Interviewer: The target is a receiver box response regulator from Natrialbaceae: MQVLVAEDDEHINEMLVYRLETAGYDVISFQNGDECWEYLKDTDEPPDALLLDVMMPGMDGFDVLRRLREYDFDPEPAVIIVSGRGLEQDVLTGFDLGVDDYVTKPFSPSEVVARLRRILQ

The starting binder is a nanobody: EVQLVESGGGLVQPGGSLTLSCAASGFTVSSRLMAWYRQAPGKKRELVAGIPPSGLIAYMDSVKGRFTISRDNAKNSVYLQMNSLRAEDTAVYYCATTPRRGSKRRPGSPHLWGQGTLVTVSS

Folding the sequences together gives this model.
């Protein structure tokens, strides 16, 4: 299974990639939303899931999610939003856009893996 | 195969309380995002409250402090406890969830809906 990670913090990004690869996933990663979206719209094989940070340079995580859900993927990827804060309006926005789950910072890599496995079951 | 059945709607006076129930089948309520939406006549359907698998509950501002969403895994059900009801809360309330992974979605929608239950707040 393939997971896409979009996280602008280099250290968090590298940690997530390492942990997900150790858990047996193929990982593609980006540090900005524009590059993430260019990959998604050009790929022949969309990822099974995305981990999207809300705050990124270029398109933010909600912009990517909105475009992803408007694009005609088959099957559609699952999406987990990673949020640096629990602002209820941002959480409600993600619900309306079709998010599958949330993780708040700070998070445990084990929590991320567990949530991915549950969603991808 | 997936079904959501809302119940508990009715006529209630302002300041009253009501509990809505959503019985789910075909999936486990703890494994998917569960939400309550409402639609007043002539208005867009709006998100009232949501509970994703993570448990990161969120409420729209106008119901915060008055409504409580909860989930009962043993009964495979989600509830909306509504207190201090106001005329503006009058609407058809819908239970909603995300589609099964691999199903087609429409933008901006959790995608699977119950039939709804009417709540009328009137003296």
């Amino acid at each position: 299974m393939q997971v896409l990670v979009a996280e602008d913090d280099e250290h968090i990004n590298e940690m997530l990639v390492y942990r997900l690869e150790t858990a047996g996933y193929d990982v593609i990663s980006f540090q900005n939303g524009d590059e993430c979206w260019e990959y998604l719209k050009d790929t022949d094989e969309p990822p099974d899931a995305l981990l999207l940070d809300v705050m990124m340079p270029g398109m933010d995580g909600f912009d990517v999610l909105r475009r992803l859900r408007e694009y005609d993927f088959d099957p559609e990827p699952a999406v987990i939003i990673v949020s640096g804060r629990g602002l209820e309006q941002d959480v409600l926005t993600g619900f309306d856009l079709g998010v599958d789950d949330y993780v708040t910072k700070p998070f445990s890599p084990s929590e991320v893996v567990a949530r991915l496995r549950r969603i991808l079951q | 195969e997936v079904q959501l059945v809302e119940s508990g709607g009715g006529l209630v006076q302002p300041g009253g309380s009501l509990t809505l129930s959503c019985a789910a089948s075909g999936f486990t309520v703890s494994s998917r995002l569960m939400a309550w939406y409402r639609q007043a006549p002539g208005k867009k359907r709006e998100l009232v409250a949501g509970i994703p698998p993570s448990g990161l509950i969120a409420y729209m501002d106008s119901v915060k402090g008055r409504f409580t969403i909860s989930r009962d895994n043993a009964k495979n059900s989600v509830y909306l406890q509504m207190n201090s009801l106001r005329a503006e809360d009058t609407a058809v309330y819908y239970c909603a969830t995300t589609p099964r992974r691999g199903s087609k979605r429409r933008p901006g929608s959790p995608h699977l809906w119950g039939q709804g239950t009417l709540v009328t707040v009137s003296s």

Where do they meet?

Designer: Numbering each chain sequentially, binder Leu33, Leu47, Pro52 and Ala58 cover a hydrophobic patch around target Val91, Leu92 and Phe95. CDR2 also reaches target Glu88 and Asp101, while basic CDR3 residues meet acidic loops. All structures and outcomes here are computed, with no experimental confirmation. Each variant is compared with the parent, the best design so far, and replaces it only if predicted to bind better.

Interviewer: Verdict on binder Lys104 to Thr?

Designer: Neutral, by prediction. CDR3 loses a salt bridge to target Asp72, which seems dispensable in this parent.

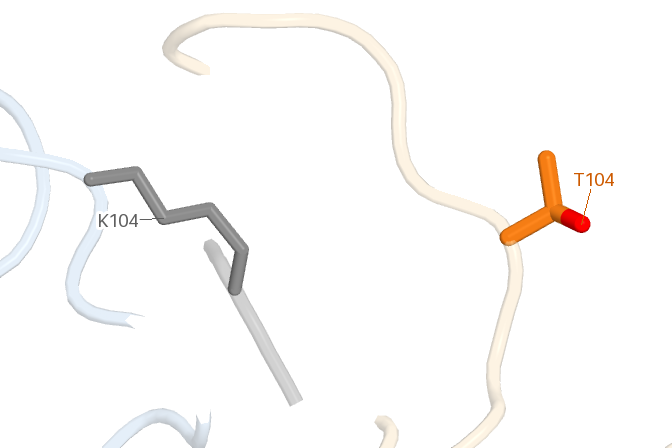
Lys104 to Thr, old binder overlaid on the new pose: old side chain gray, new orange, and target residues blue when close enough to draw, as none are here. Each close-up shows one of several predicted models, with close polar atoms joined by dashes; a bond that most other predictions lack is treated as absent in the text.

Interviewer: Can I order Gly50 to Gln without losing binding?

Designer: No, predicted binding drops sharply. This CDR2 glycine only grazes target Phe95, and the variant has no reliable pose. Glutamine probably lacks room there.

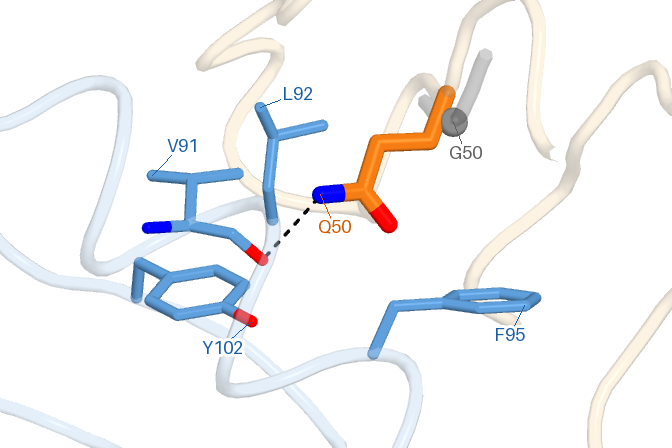
Gly50 to Gln, with target Val91, Leu92 and Phe95.

Interviewer: How is binding affected by Leu33 to Ile with Pro107 to Asp?

Designer: Negatively, in the prediction. In CDR1, Ile33 keeps leucine's packing against target Phe95 and Val99 and adds Asp100. Neither residue at CDR3 position 107 makes steady contact, so the contacts leave the loss unexplained.

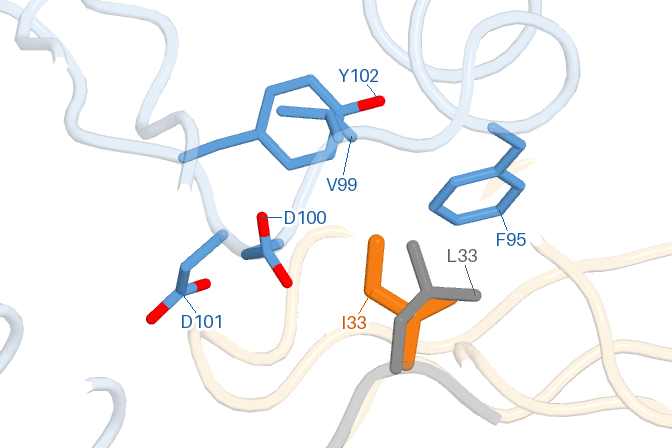
Leu33 to Ile, with target Phe95, Val99 and Asp100.

Interviewer: Which way does binding move with Tyr59 to Glu?

Designer: Downward, as modelled. This CDR2 position keeps its backbone hydrogen bond to target Glu88, but now sets a negative charge beside that acid, probably repelling it.

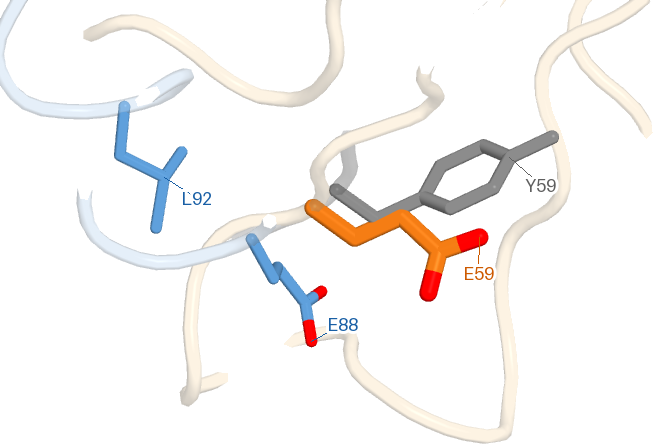
Tyr59 to Glu, with target Glu88 and Leu92.

Interviewer: Verdict on Ser54 to Thr with Gly108 to Ser?

Designer: Predicted to be detrimental. CDR2 position 54 trades hydrogen bonds with target Asp101 for one with Arg115, and binder Pro52 and Leu56 lose their packing on aromatic rings. Position 108 makes no steady contact either way, though neither substitution can be blamed alone.

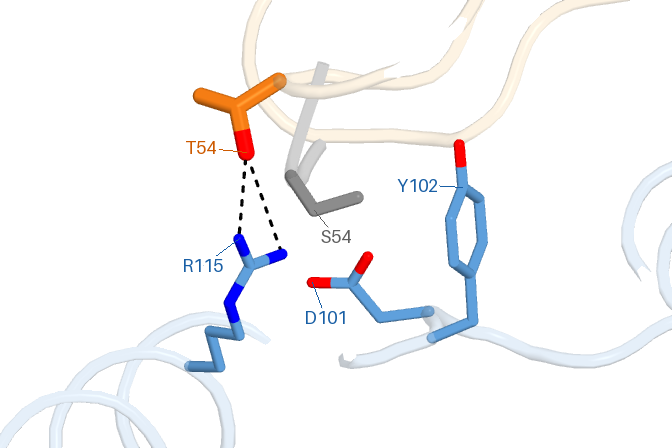
Ser54 to Thr, with target Asp101, Tyr102 and Arg115.

Interviewer: Can I order Ile57 to Asn and keep binding?

Designer: Yes, binding is expected to hold steady. This CDR2 isoleucine merely brushes target Glu88, so asparagine's lack of contact apparently costs little.

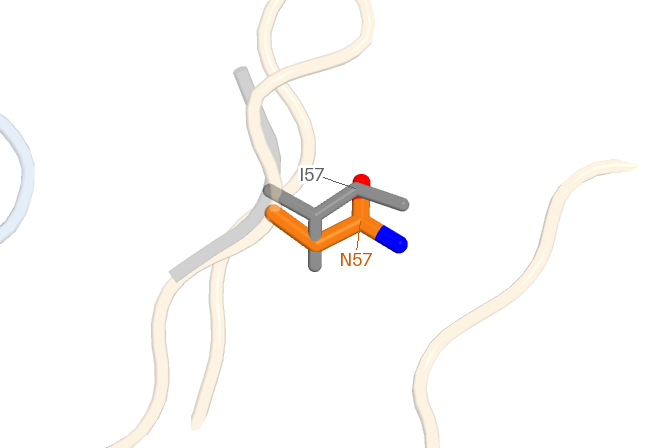
Ile57 to Asn, with no target residue close enough to draw.

Interviewer: How is binding affected by Leu33 to Lys?

Designer: Very negatively, by prediction. Leucine rests against target Phe95 and Val99, whereas lysine yields no trustworthy pose. Burying a charge on that hydrophobic surface is the likely problem.

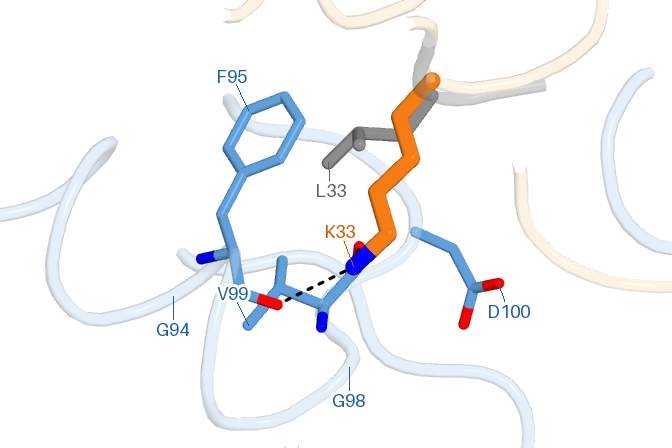
Leu33 to Lys, with target Phe95, Val99 and Asp100.

Interviewer: Which direction for Pro52 to Asn?

Designer: Upward: predicted binding improves, and this becomes the parent. Asn52 in CDR2 keeps the packing on target Phe95 and adds hydrogen bonds to Asp101 and the Tyr102 backbone. Binder Ser54 loses its bonds to that aspartate, so the amide, both a donor and an acceptor, seems to take over the anchoring.

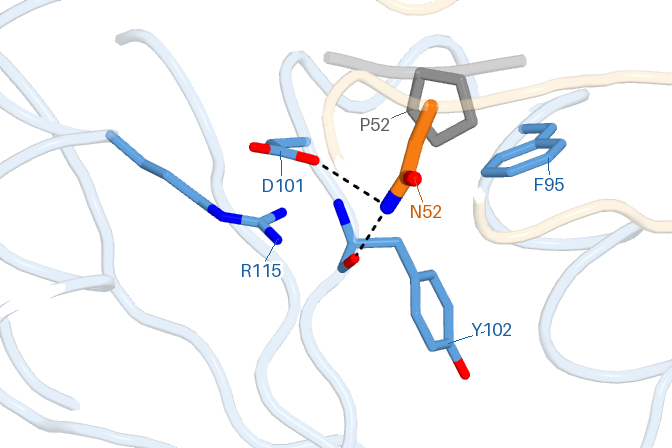
Pro52 to Asn, with target Phe95, Asp101 and Tyr102.

Interviewer: Verdict on Gly50 to Val with Ala58 to Val?

Designer: Detrimental, as computed. Val50 gains packing against target Val91 and Phe95, but binder positions 52 and 58 lose theirs on Phe95. Together, the branched side chains may crowd the patch.

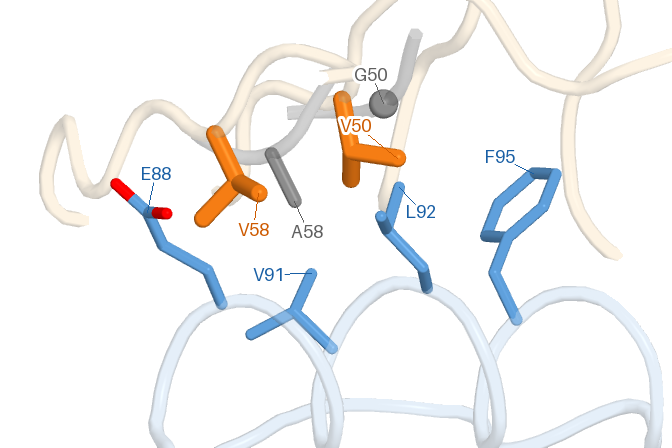
Gly50 to Val and Ala58 to Val, with target Val91, Leu92 and Phe95.

Interviewer: Can I order Leu33 to Ile with Tyr59 to Val without losing binding?

Designer: Yes, binding is expected to improve, and both enter the parent. Leu33 packed only against target Phe95 here, while Ile33 also reaches Val99, Asp100 and Asp101. Val59 retains the backbone bond to target Glu88. Broader packing may help, but Ile33 also appeared in a losing pair, so neither substitution earns sole credit.

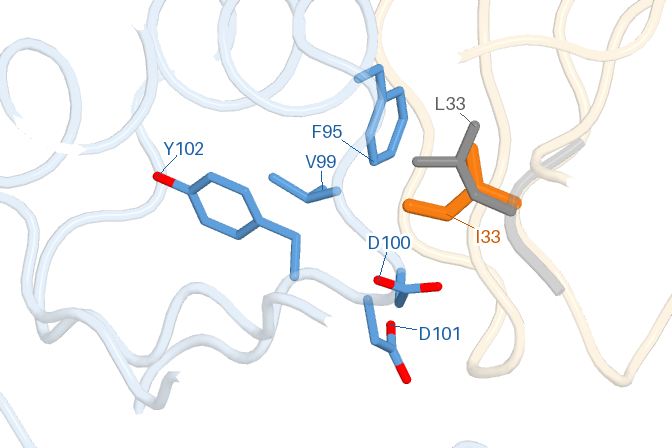
Leu33 to Ile, with target Phe95, Val99, Asp100 and Asp101.

Interviewer: How is binding affected by Ile51 to Val with Ser54 to Gly?

Designer: It isn't, really, in the prediction. Before and after, these CDR2 positions only skim target Phe95 and Arg115 respectively, so trimming them presumably removes little.

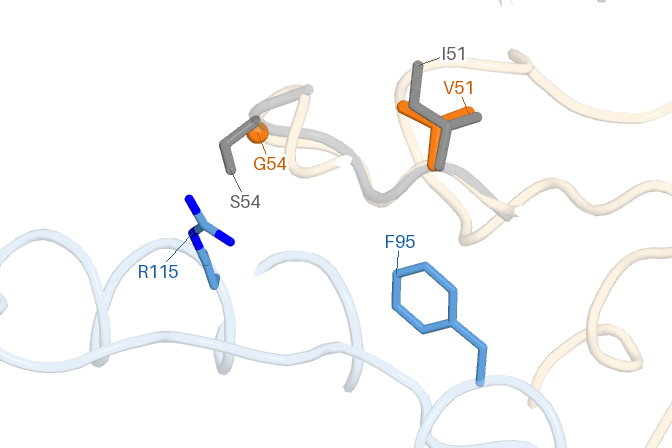
Ile51 to Val and Ser54 to Gly, with target Phe95 and Arg115.

Interviewer: Which way does binding move with Asn52 to Leu?

Designer: Steeply downward, as modelled. Leucine lies against target Val91 and Tyr102 but gives up the Phe95 packing and the hydrogen bonds to Asp101 and Tyr102. The side chains are similar in size, which suggests the amide's polarity matters.

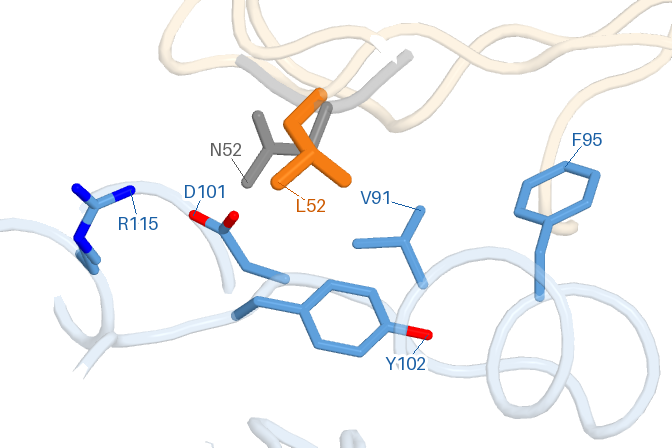
Asn52 to Leu, with target Val91, Phe95, Asp101 and Tyr102.

Interviewer: Verdict on Val59 to Asn?

Designer: Predicted to be neutral. The backbone bond to target Glu88 persists, and an added hydrogen bond to it brings no evident gain. This position seems to tolerate varied uncharged side chains.

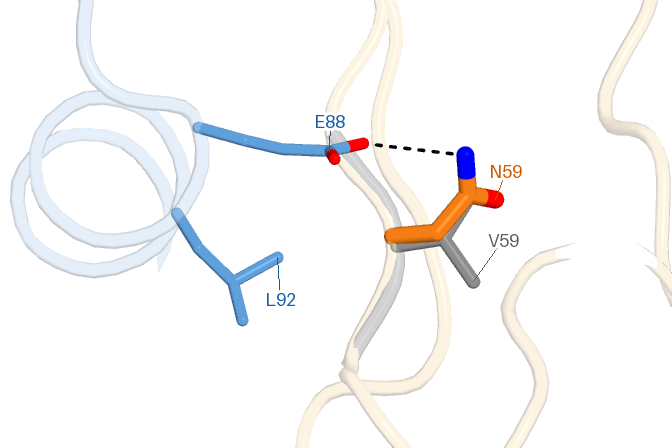
Val59 to Asn, with target Glu88 and Leu92.

Interviewer: Can I order Pro53 to Arg and keep binding?

Designer: No, a large drop is predicted. Proline sits against target Asp101, while arginine reaches Ile119 instead, forming no salt bridge. The rigid ring may also hold CDR2 in shape.

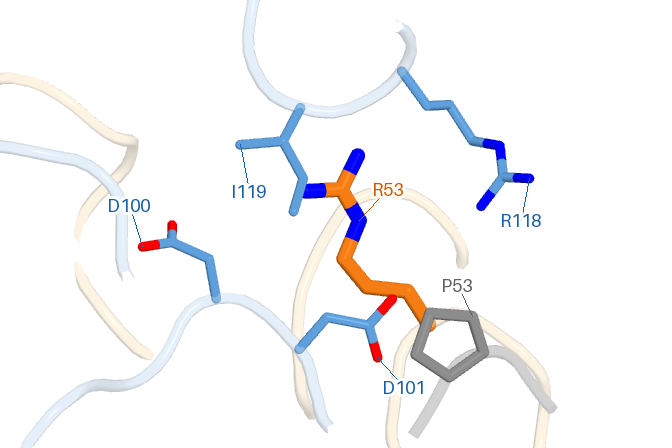
Pro53 to Arg, with target Asp101 and Ile119.

Interviewer: How is binding affected by Ser54 to Tyr?

Designer: Hardly at all, by prediction. Where serine grazed target Arg115, tyrosine packs against it and Asp101 and hydrogen-bonds to Arg118. Binder Pro53 loses its contact with that aspartate, perhaps cancelling the gain.

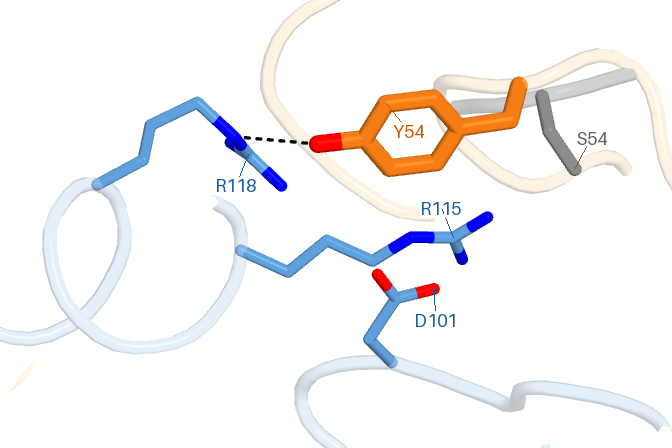
Ser54 to Tyr, with target Asp101, Arg115 and Arg118.

Interviewer: Which direction for Pro53 to Tyr with Gly108 to Ala?

Designer: Downward: computed binding deteriorates. Tyrosine keeps contact with target Asp101, adding Ile119 and a hydrogen bond to the Asp100 backbone, while position 108 still has no steady partner. Those contacts don't explain the decline. Losing proline's rigidity might, though this pair cannot isolate it.

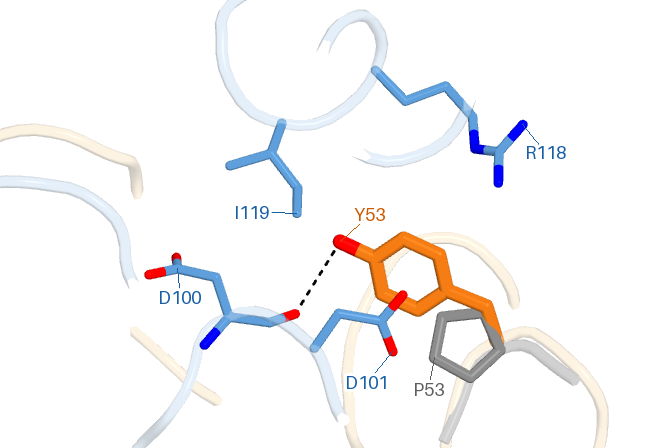
Pro53 to Tyr, with target Asp100, Asp101 and Ile119.

Interviewer: Verdict on His111 to Tyr?

Designer: Beneficial, by prediction, and it joins the parent. This CDR3 position keeps its hydrogen bond to the target Phe95 backbone and shifts its packing from Asp96 onto Phe95, plausibly a better partner for an aromatic ring. Binder Lys104 also gains a bond to the target Phe73 backbone, and binder Pro107 meets target Glu70.

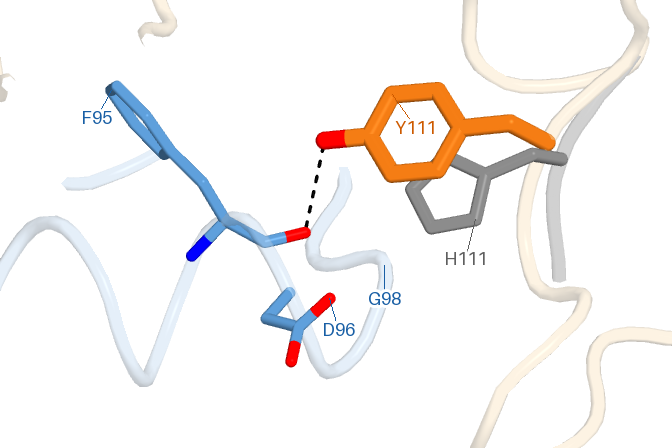
His111 to Tyr, with target Phe95, Asp96 and Gly98.

Interviewer: Can I order Lys104 to Phe with Arg105 to Met without losing binding?

Designer: No, modelled binding falls heavily. Salt bridges to target Asp72 and Asp100 vanish, along with hydrogen bonds to Phe73, Glu76 and Gly98, and the hydrophobic replacements scarcely engage. Losing Lys104 was tolerated earlier, which points toward Arg105, although that parent was different.

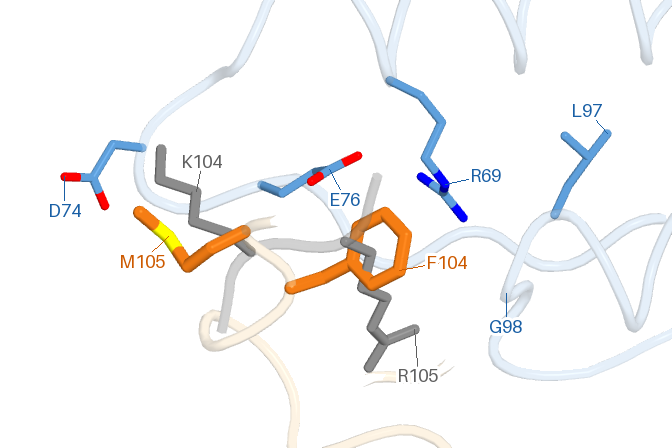
Lys104 to Phe and Arg105 to Met, old binder overlaid on the new pose, with target Arg69, Glu76 and Gly98.

Interviewer: Which design is best overall?

Designer: The one carrying Leu33 to Ile, Pro52 to Asn, Tyr59 to Val and His111 to Tyr. It has a confidently modelled interface and far better predicted binding than the start: EVQLVESGGGLVQPGGSLTLSCAASGFTVSSRIMAWYRQAPGKKRELVAGINPSGLIAVMDSVKGRFTISRDNAKNSVYLQMNSLRAEDTAVYYCATTPRRGSKRRPGSPYLWGQGTLVTVSS

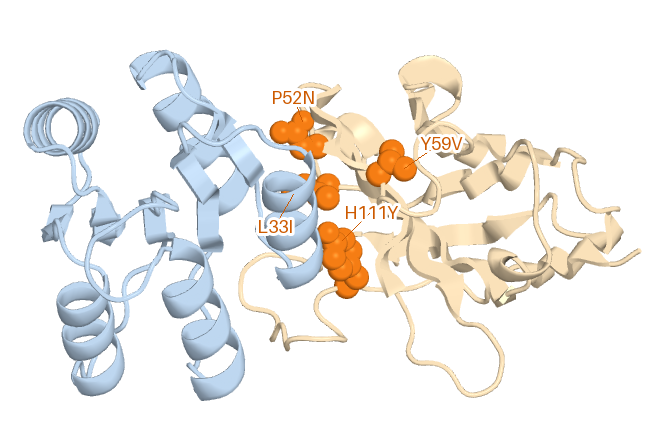
The final complex, target pale blue and binder pale orange, with the changed side chains as orange spheres.

Interviewer: What does this target want from a binder?

Designer: The predictions favor hydrophobic cover around target Phe95, supplied by binder Ile33, Leu47 and aromatic Tyr111, with small residues at 50 and 58. Beside target Asp101 and Tyr102, they favor a hydrogen-bonding asparagine at binder position 52, followed by proline. For the acidic loops they prefer a basic CDR3, probably Arg105 above all. Binder Tyr37 and Lys64 add polar contacts to target Asp96 and Glu88, though no variant tests them, while positions 51, 54 and 57 look more forgiving.

They disfavor lysine at 33, an acid at 59, added bulk at 50, leucine at 52, large replacements for Pro53, and making 104 and 105 hydrophobic together.